Fitting a minibinder to a patch of rings and charges

How can one small protein suit a surface that is both oily and charged? This site sets aromatic and proline rings beside acidic and basic side chains, so a partner has to cover the rings without leaving buried charges unpaired. The target is a sigma 54 modulation/S30EA-like ribosomal protein from Nocardia puris, and the binder has 83 residues.

Target sequence: MPYFPRPIEERGILRRKSFARTAQTRDEAALDMALLDYDFHLFTESGSGVDSVLYRPGSTGFRLTQLDPRPEQVSAAREAVSISAASAPELGIDAAVDCLELTGWPFVFYWDPQRGRGHVLYHRYDGHYGLLTPAAVWMRIIDVVGLAATEPAGSTAGRRC

Starting binder: MKKLNYREYGGYLYASLRFKDEDGNIIEVDVFYDPKTKEITIFFYRLDEEGDIVEDPKVLRISIENAKYFTEEDVYEAYLKVR

This is the structural model for those sequences.
């Protein structure tokens, strides 16, 4: 994808949440790709609960890659969708930038152990990098974090220490 | 008014500047001139007080015979048209 040639040292990262505000099926993600004219779409897959990217590997069809593949748990799809068996690589942001520059791929899908969740790094048309993270929030995770912050001493938290 | 300080990158002439508009927004402007097409492409970014880009840029494209004729005053005039 062509983009304006910025000096590498002047390229910033614009952080954005995926347009997928809630967990989606593959068919819902494919619809969003068509409506937004995107080459790829980061979302939390509703059947498996796993952060995923849907993209077009060629002129027809879709391919799904997941942070941690759960093909037996992925929601059924109307269209043919192949599912990658490979887990997303574990990277930091600098390594992800190096990977994007080295491969020439339209995007790099990876897991950042410090931040959690799936990340998609890509070249923006303006010559900066874009970084997408999932927008969908798993209510159970939020509730646990909030409860742990306010729970009395001697609860389940005691088992972890 | 002041001329832009262009540098060569990737076949383009590139210049950058910042200013504060009348509403107090911090604006960064990146100017690319393509000598093959004789077109300027201008990206207008709004920055927060920490200098980070907070939204997608506004983009303008202008035909001009030579990049040297496009000045800092012209940048501000262009900004007023797209804001």
């Amino acid at each position: 994808m062509p983009y304006f040639p910025r000096p590498i040292e002047e390229r910033g990262i614009l952080r954005r949440k995926s347009f997928a505000r809630t967990a989606q099926t593959r068919d819902e993600a494919a619809l969003d790709m068509a409506l937004l004219d995107y080459d790829f779409h980061l979302f939390t897959e509703s059947g498996s609960g796993v952060d995923s990217v849907l993209y077009r590997p060629g002129s027809t069809g879709f391919r799904l890659t997941q942070l941690d593949p759960r093909p037996e748990q992925v929601s059924a799809a109307r269209e043919a969708v192949s599912i990658s068996a490979a887990s997303a690589p574990e990277l930091g942001i600098d390594a992800a930038v190096d990977c994007l520059e080295l491969t020439g791929w339209p995007f790099v899908f990876y897991w950042d152990p410090q931040r959690g969740r799936g990340h998609v790094l890509y070249h923006r048309y303006d010559g900066h990098y874009g970084l997408l993270t999932p927008a969908a929030v798993w209510m159970r995770i939020i509730d646990v974090v909030g409860l742990a912050a306010t729970e009395p001493a001697g609860s389940t938290a005691g088992r972890r220490c | 008014m002041k001329k832009l300080n262009y540098r060569e990158y990737g076949g383009y002439l590139y210049a950058s500047l910042r200013f504060k508009d009348e509403d107090g927004n911090i604006i960064e402007v990146d100017v690319f001139y393509d000598p093959k097409t004789k077109e300027i492409t201008i990206f207008f970014y709004r920055l927060d007080e920490e200098g980070d880009i907070v939204e997608d840029p506004k983009v303008l494209r202008i035909s001009i015979e030579n990049a040297k004729y496009f000045t800092e005053e012209d940048v501000y005039e262009a900004y007023l048209k797209v804001r």

All structures and binding outcomes here are computed, and none is measured. Every swap is in the binder, and each variant is compared with the parent, the best design up to that point.

What do F32Y in strand 3 and T41I in strand 4 do together? Predicted binding is sharply reduced. In the parent, both positions lie against the target's Phe4, and Phe32 also meets its Arg6. The variant cannot be placed reliably. An added hydroxyl and a larger branched side chain may crowd the area around Phe4, though either could be responsible.

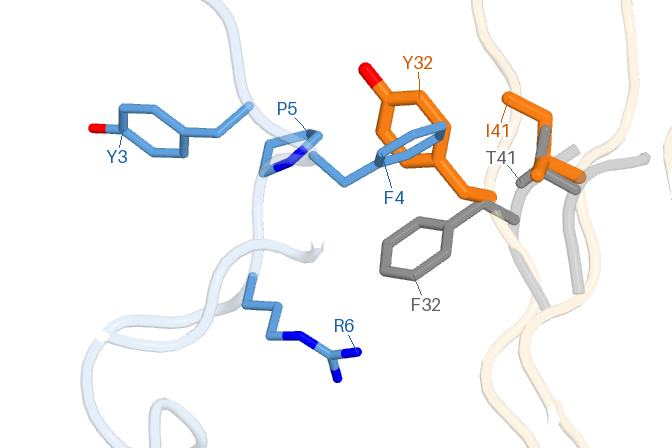
F32Y and T41I overlaid on the parent's pose near target Phe4 and Arg6, with old side chains gray, new ones orange and target residues blue. Dashes in these pictures mark polar contacts in a single prediction; some don't hold up in repeat predictions, and the text doesn't count them.

How does the binder fare with Y9F in strand 1 and Y14L in strand 2? Predicted affinity is much lower. Tyr9 rests on the target's Pro7, while Tyr14 lies against its Glu10 and hydrogen bonds to it. Both hydroxyls go, as does the ring at 14, and no dependable binding arrangement emerges.

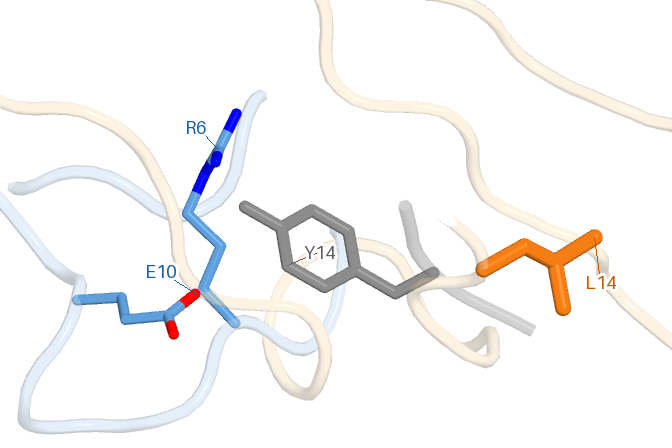
Y14L overlaid on the parent's pose, with target Arg6 and Glu10.

What about Y14F, paired with F43L in strand 4? Predicted binding is essentially unchanged. Phe14 cannot hydrogen bond to the target's Glu10, but touches both Glu10 and Pro7. Leu43 only grazes the target, where Phe43 lay against Phe4, Tyr125 and Asp126. The hydroxyl at 14 seems dispensable here, so the ring may matter more. The parent stays.

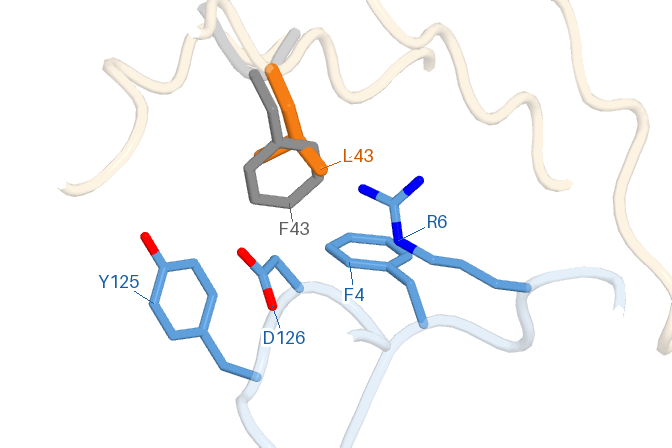
F43L with target Phe4, Arg6, Tyr125 and Asp126.

Suppose the swaps are F43D and, in strand 5, R61M? The pair is predicted to weaken binding greatly, and the model finds no convincing complex. Arg61 only brushes the target's Phe4 in the parent. Asp43 is the likelier culprit, since it would replace a nonpolar contact with a negative charge beside the target's Asp126.

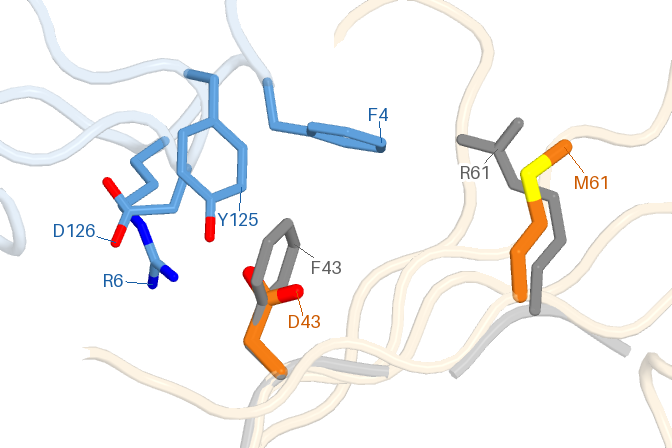
F43D and R61M overlaid on the parent's pose, with target Phe4, Arg6, Tyr125 and Asp126.

What follows from Y9V, S16I, D34N and L60Y, each on a different strand? Predicted binding is improved, and all four carry forward. Val9 keeps the contact with the target's Pro7 and adds its Glu9 and Glu10, while the other three make no lasting contact. The binder's Tyr12 and Phe32 also reach Pro7, and its Pro57 backbone hydrogen bonds to target Tyr125, although contacts with target Pro5 and His128 are lost. Compact valine may let the surfaces settle differently, but its share cannot be separated.

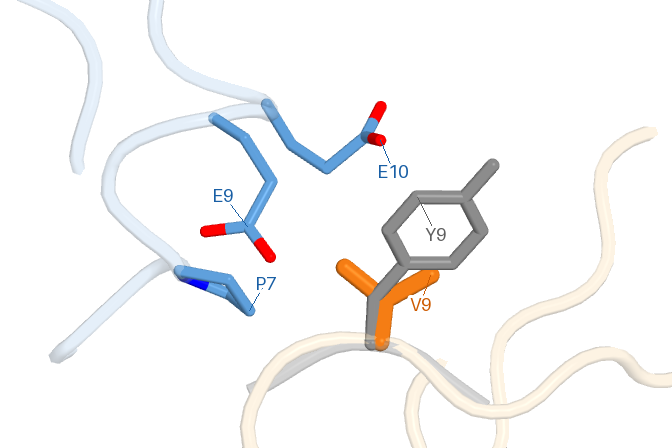
Y9V with target Pro7, Glu9 and Glu10, the old binder overlaid on the new pose.

What do I26L in strand 3 and V54I in a loop bring? Predicted affinity is higher, making this the new parent. Neither position touches the target steadily, before or after. Elsewhere, the binder's Arg7 gains contact with target Pro7 and a salt bridge to Glu9, and Tyr12 returns to target Pro5, while some contacts from the previous step fade. Any effect is presumably indirect.

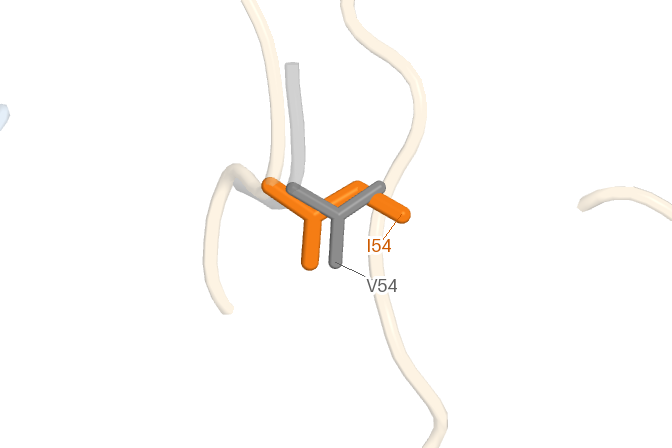
V54I, the old binder overlaid on the new pose, with no target residue near enough to draw.

What happens with the loop swap G10A alongside Y14E, F32M and F43M? Predicted binding drops steeply, and the binder adopts a different pose. Its rings at 14, 32 and 43 had covered the target from Phe4 to Pro7. Now both methionines meet target Tyr38, Ala10 leaves Pro5 for Tyr125, and Glu14 hydrogen bonds to the target backbone near the like-charged Asp126. Losing those rings together probably removes the fit that holds the original pose.

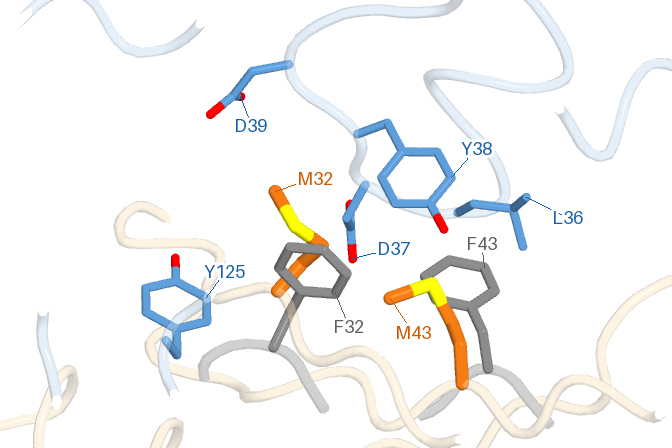
F32M and F43M near target Asp37, Tyr38 and Tyr125, the old binder overlaid on the new pose.

How do T41A and the loop swap E55K compare with the parent? They leave predicted affinity about level, and neither is kept. Ala41 still touches the target's Phe4, suggesting that a methyl group is enough there. Position 55 has no steady partner with either charge.

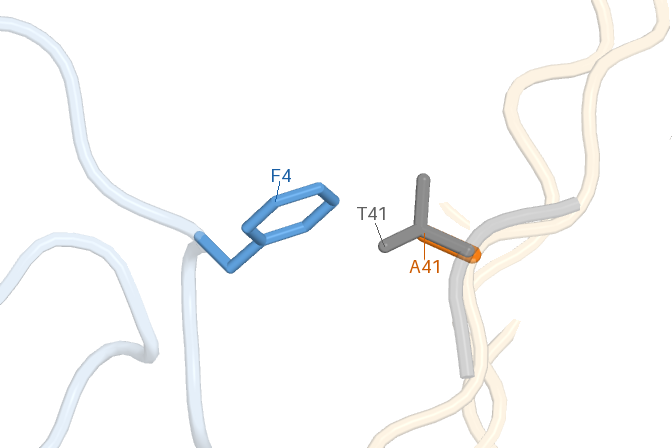
T41A beside target Phe4.

What is the result of R7G, V9Y, Y14E and I53S? Predicted binding is heavily reduced, with no trustworthy pose. Gly7 gives up the salt bridge to the target's Glu9, Glu14 brings an acid near its Glu10, and Ser53 removes a nonpolar contact with its Leu14 and His128. Any of these could contribute, and the effect of Tyr9 is hidden among them.

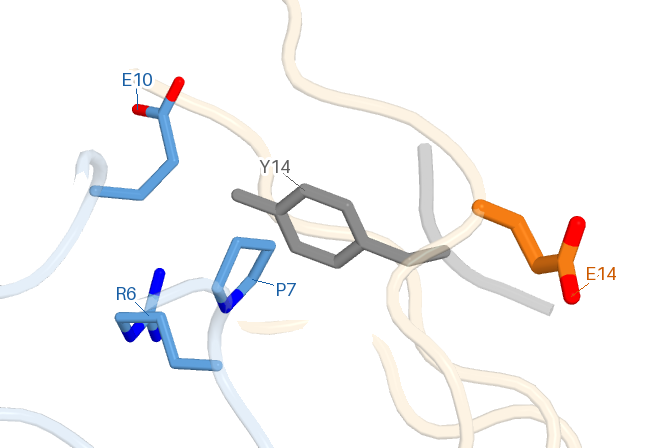
Y14E overlaid on the parent's pose, with target Arg6, Pro7 and Glu10.

Where do D30N in strand 3 and Y45E in strand 4 lead? Predicted affinity falls a long way, and the pose shifts. In the parent, Asp30 forms a salt bridge with the target's Arg6, and Tyr45 hydrogen bonds to Arg6 and Asp126. Neither replacement holds Arg6. Glu45 pairs with target Arg124 but sits near Asp126, while the binder's Arg7 approaches target Arg6. These like-charge encounters probably add to the cost.

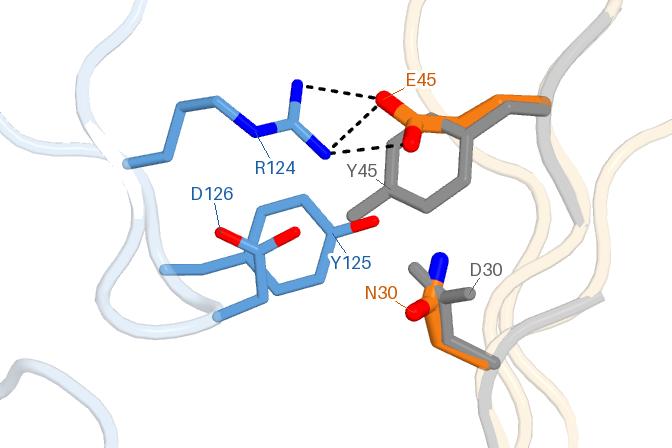
Y45E and D30N with target Arg124, Tyr125 and Asp126, the old binder overlaid on the new pose.

What do Y12H in strand 2 and D30E do? They are predicted to weaken binding severely, leaving the placement uncertain. Histidine is smaller and more polar than the tyrosine covering the target's Phe4 and Pro5. Glutamate keeps the charge facing target Arg6, but may be too long for the space.

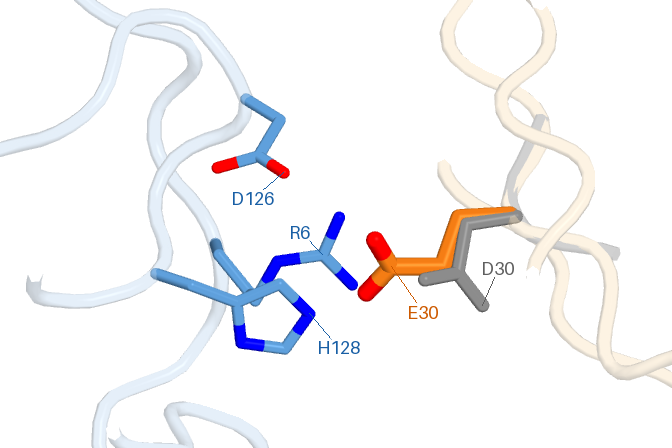
D30E overlaid on the parent's pose, with target Arg6, Asp126 and His128.

And R7I together with D30Y? Predicted affinity is far lower, and no reliable complex forms in the model. The parent's salt bridges to the target's Glu9 and Arg6 both become impossible, and a bulky ring at 30 may also crowd Arg6.

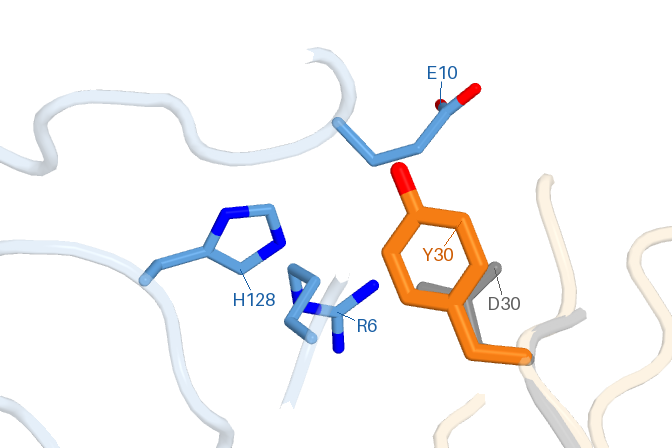
D30Y overlaid on the parent's pose, with target Arg6, Glu10 and His128.

How does V9Y fare when paired with R7K? Predicted binding hardly moves, so the parent remains. Lys7 loses arginine's hold on the target's Pro7 and Glu9. Tyr9, however, spreads across target Pro5, Arg6 and Pro7 and hydrogen bonds to the Arg6 backbone, while the binder's Tyr14 trades Pro7 for a hydrogen bond to Glu10. Gains and losses may cancel.

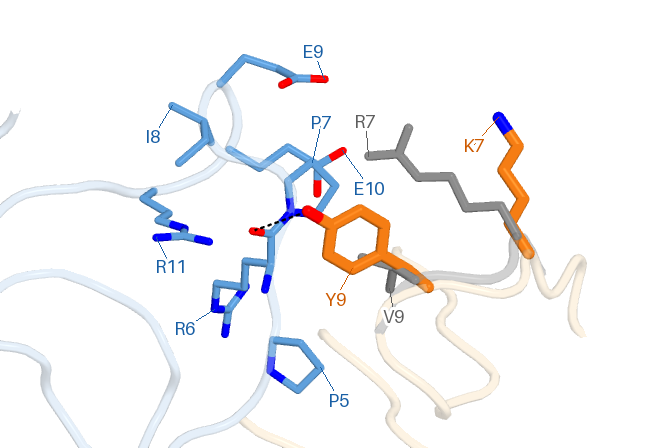
V9Y and R7K with the target stretch from Pro5 to Arg11.

What comes of D30G and F32V, both in strand 3? Predicted binding is greatly reduced, with no credible pose. Glycine offers the target's Arg6 no side chain and tends to destabilize strands. Valine is probably too short to cover target Phe4, Pro5 and Arg6 as Phe32 does.

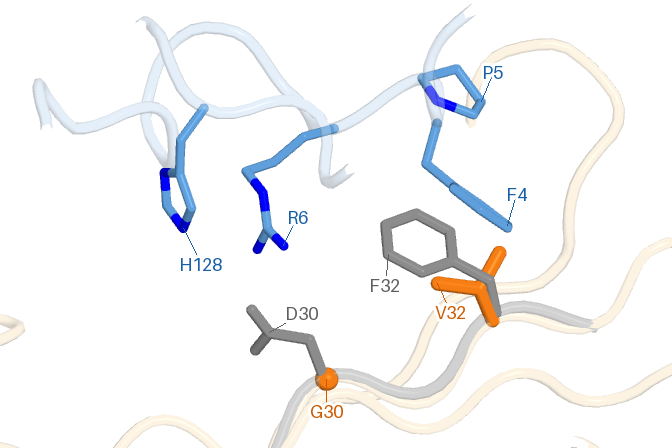
F32V and D30G overlaid on the parent's pose, with target Phe4, Pro5, Arg6 and His128.

What about D30S, with V59T in strand 5? The pair is predicted to strengthen binding, and both swaps are kept. Ser30 replaces the salt bridge to the target's Arg6 with a hydrogen bond, while position 59 has no steady contact either way. Target Glu10 gains a salt bridge from Arg7 and a hydrogen bond from Tyr14. A small hydroxyl may satisfy Arg6 while letting its neighbors fit better, although Thr59 could also contribute.

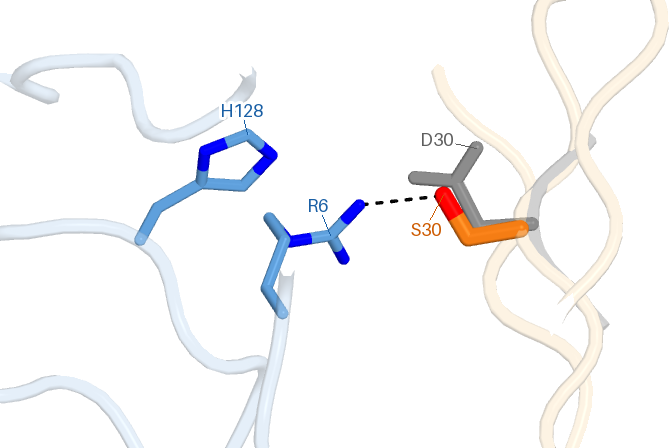
D30S with target Arg6 and His128.

How do Y14H, F43Y and the loop swaps D56I and P57L turn out? Predicted affinity is much lower, and the binder's position is unresolved. Ile56 cannot replace aspartate's salt bridges to the target's Arg16 and Arg124. His14 alters the ring against target Pro7 and Glu10, Tyr43 adds a hydroxyl near Phe4, and Leu57 replaces a rigid proline that only skims the target. The lost charge pairing is a plausible cause, but is not isolated.

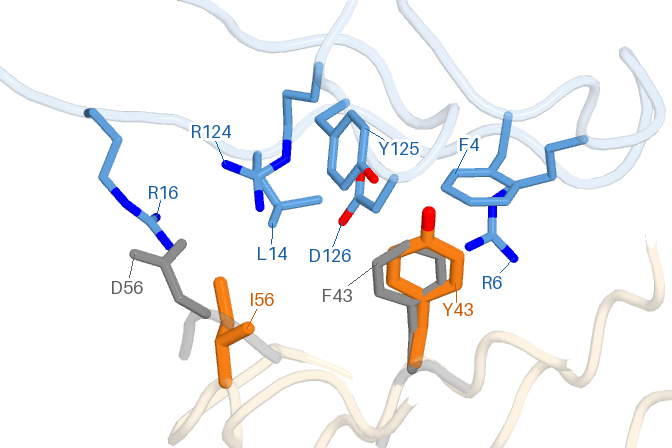
F43Y and D56I overlaid on the parent's pose, with target Phe4, Arg16, Arg124 and Asp126.

What do V9K and S30A do? Predicted binding is strongly reduced. Lys9 touches the target's Pro5 and Pro7 just as valine does, but Ala30 cannot hydrogen bond to its Arg6. The binder's Arg7 also loses target Pro7 and Glu9, and Tyr14 loses its hydrogen bond to Glu10. The missing hydroxyl, or a new positive charge next to Arg7, may unsettle this network.

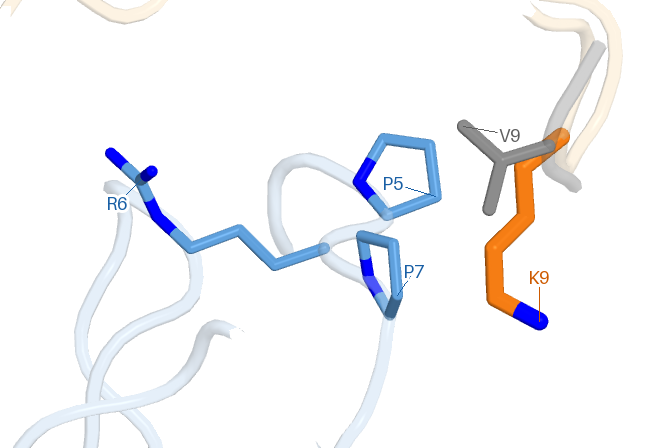
V9K with target Pro5, Arg6 and Pro7.

What is the effect of R7L with F32D? Together they are predicted to weaken binding markedly, and no dependable pose appears. Leucine cannot form arginine's salt bridges with the target's Glu9 and Glu10. Aspartate puts a charge where Phe32 covered target Phe4 and Pro5, a likely cost even with Arg6 nearby.

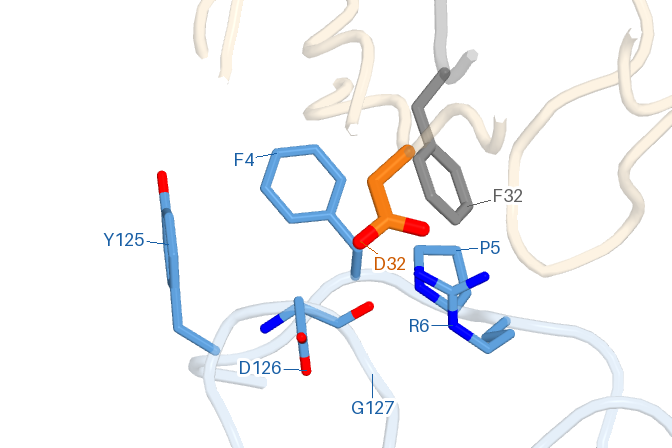
F32D overlaid on the parent's pose, with target Phe4, Pro5, Arg6 and Asp126.

The best design overall carries Y9V, S16I, I26L, D30S, D34N, V54I, V59T and L60Y. Its predicted binding is far stronger than the starting binder's, and its interface is modelled with confidence.

Final binder: MKKLNYREVGGYLYAILRFKDEDGNLIEVSVFYNPKTKEITIFFYRLDEEGDIIEDPKTYRISIENAKYFTEEDVYEAYLKVR

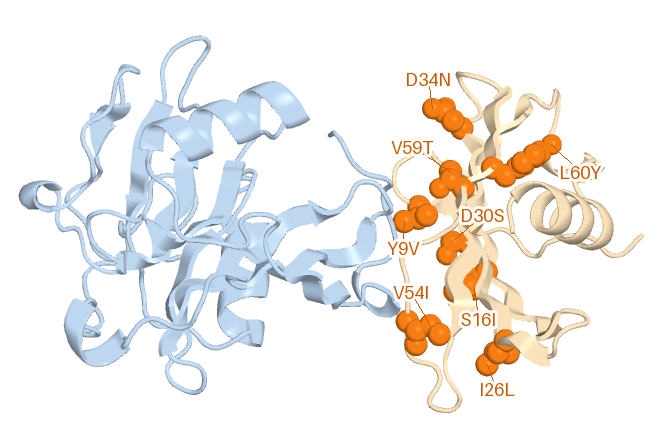
The final complex, with the target pale blue, the binder pale orange and side chains that differ from the start as orange spheres.

What, then, does this target want? The predictions favor a largely aromatic cover for its Phe4, Pro5 and Pro7, supplied by the binder's Tyr12, Tyr14, Phe32 and Phe43, with Val9 alongside and a small residue at 41. Phenylalanine at 14 with leucine at 43 is tolerated, as is tyrosine at 9 with lysine at 7.

Around that cover, they favor matched partners on the binder: Arg7 for the target's Glu9 and Glu10, Asp56 for its Arg16 and Arg124, a short polar Ser30 for its Arg6, and Tyr45 linking its Arg6 and Asp126. Nonpolar Ile53 covers target Leu14 and His128, and Arg61 hydrogen bonds to target Tyr125.

The predictions argue against acids at binder positions 14, 32, 43 or 45, replacing Phe32, removing the positive charge at 7, and long or nonpolar side chains at 30. Since every variant combines swaps, these preferences remain inferences about the individual positions.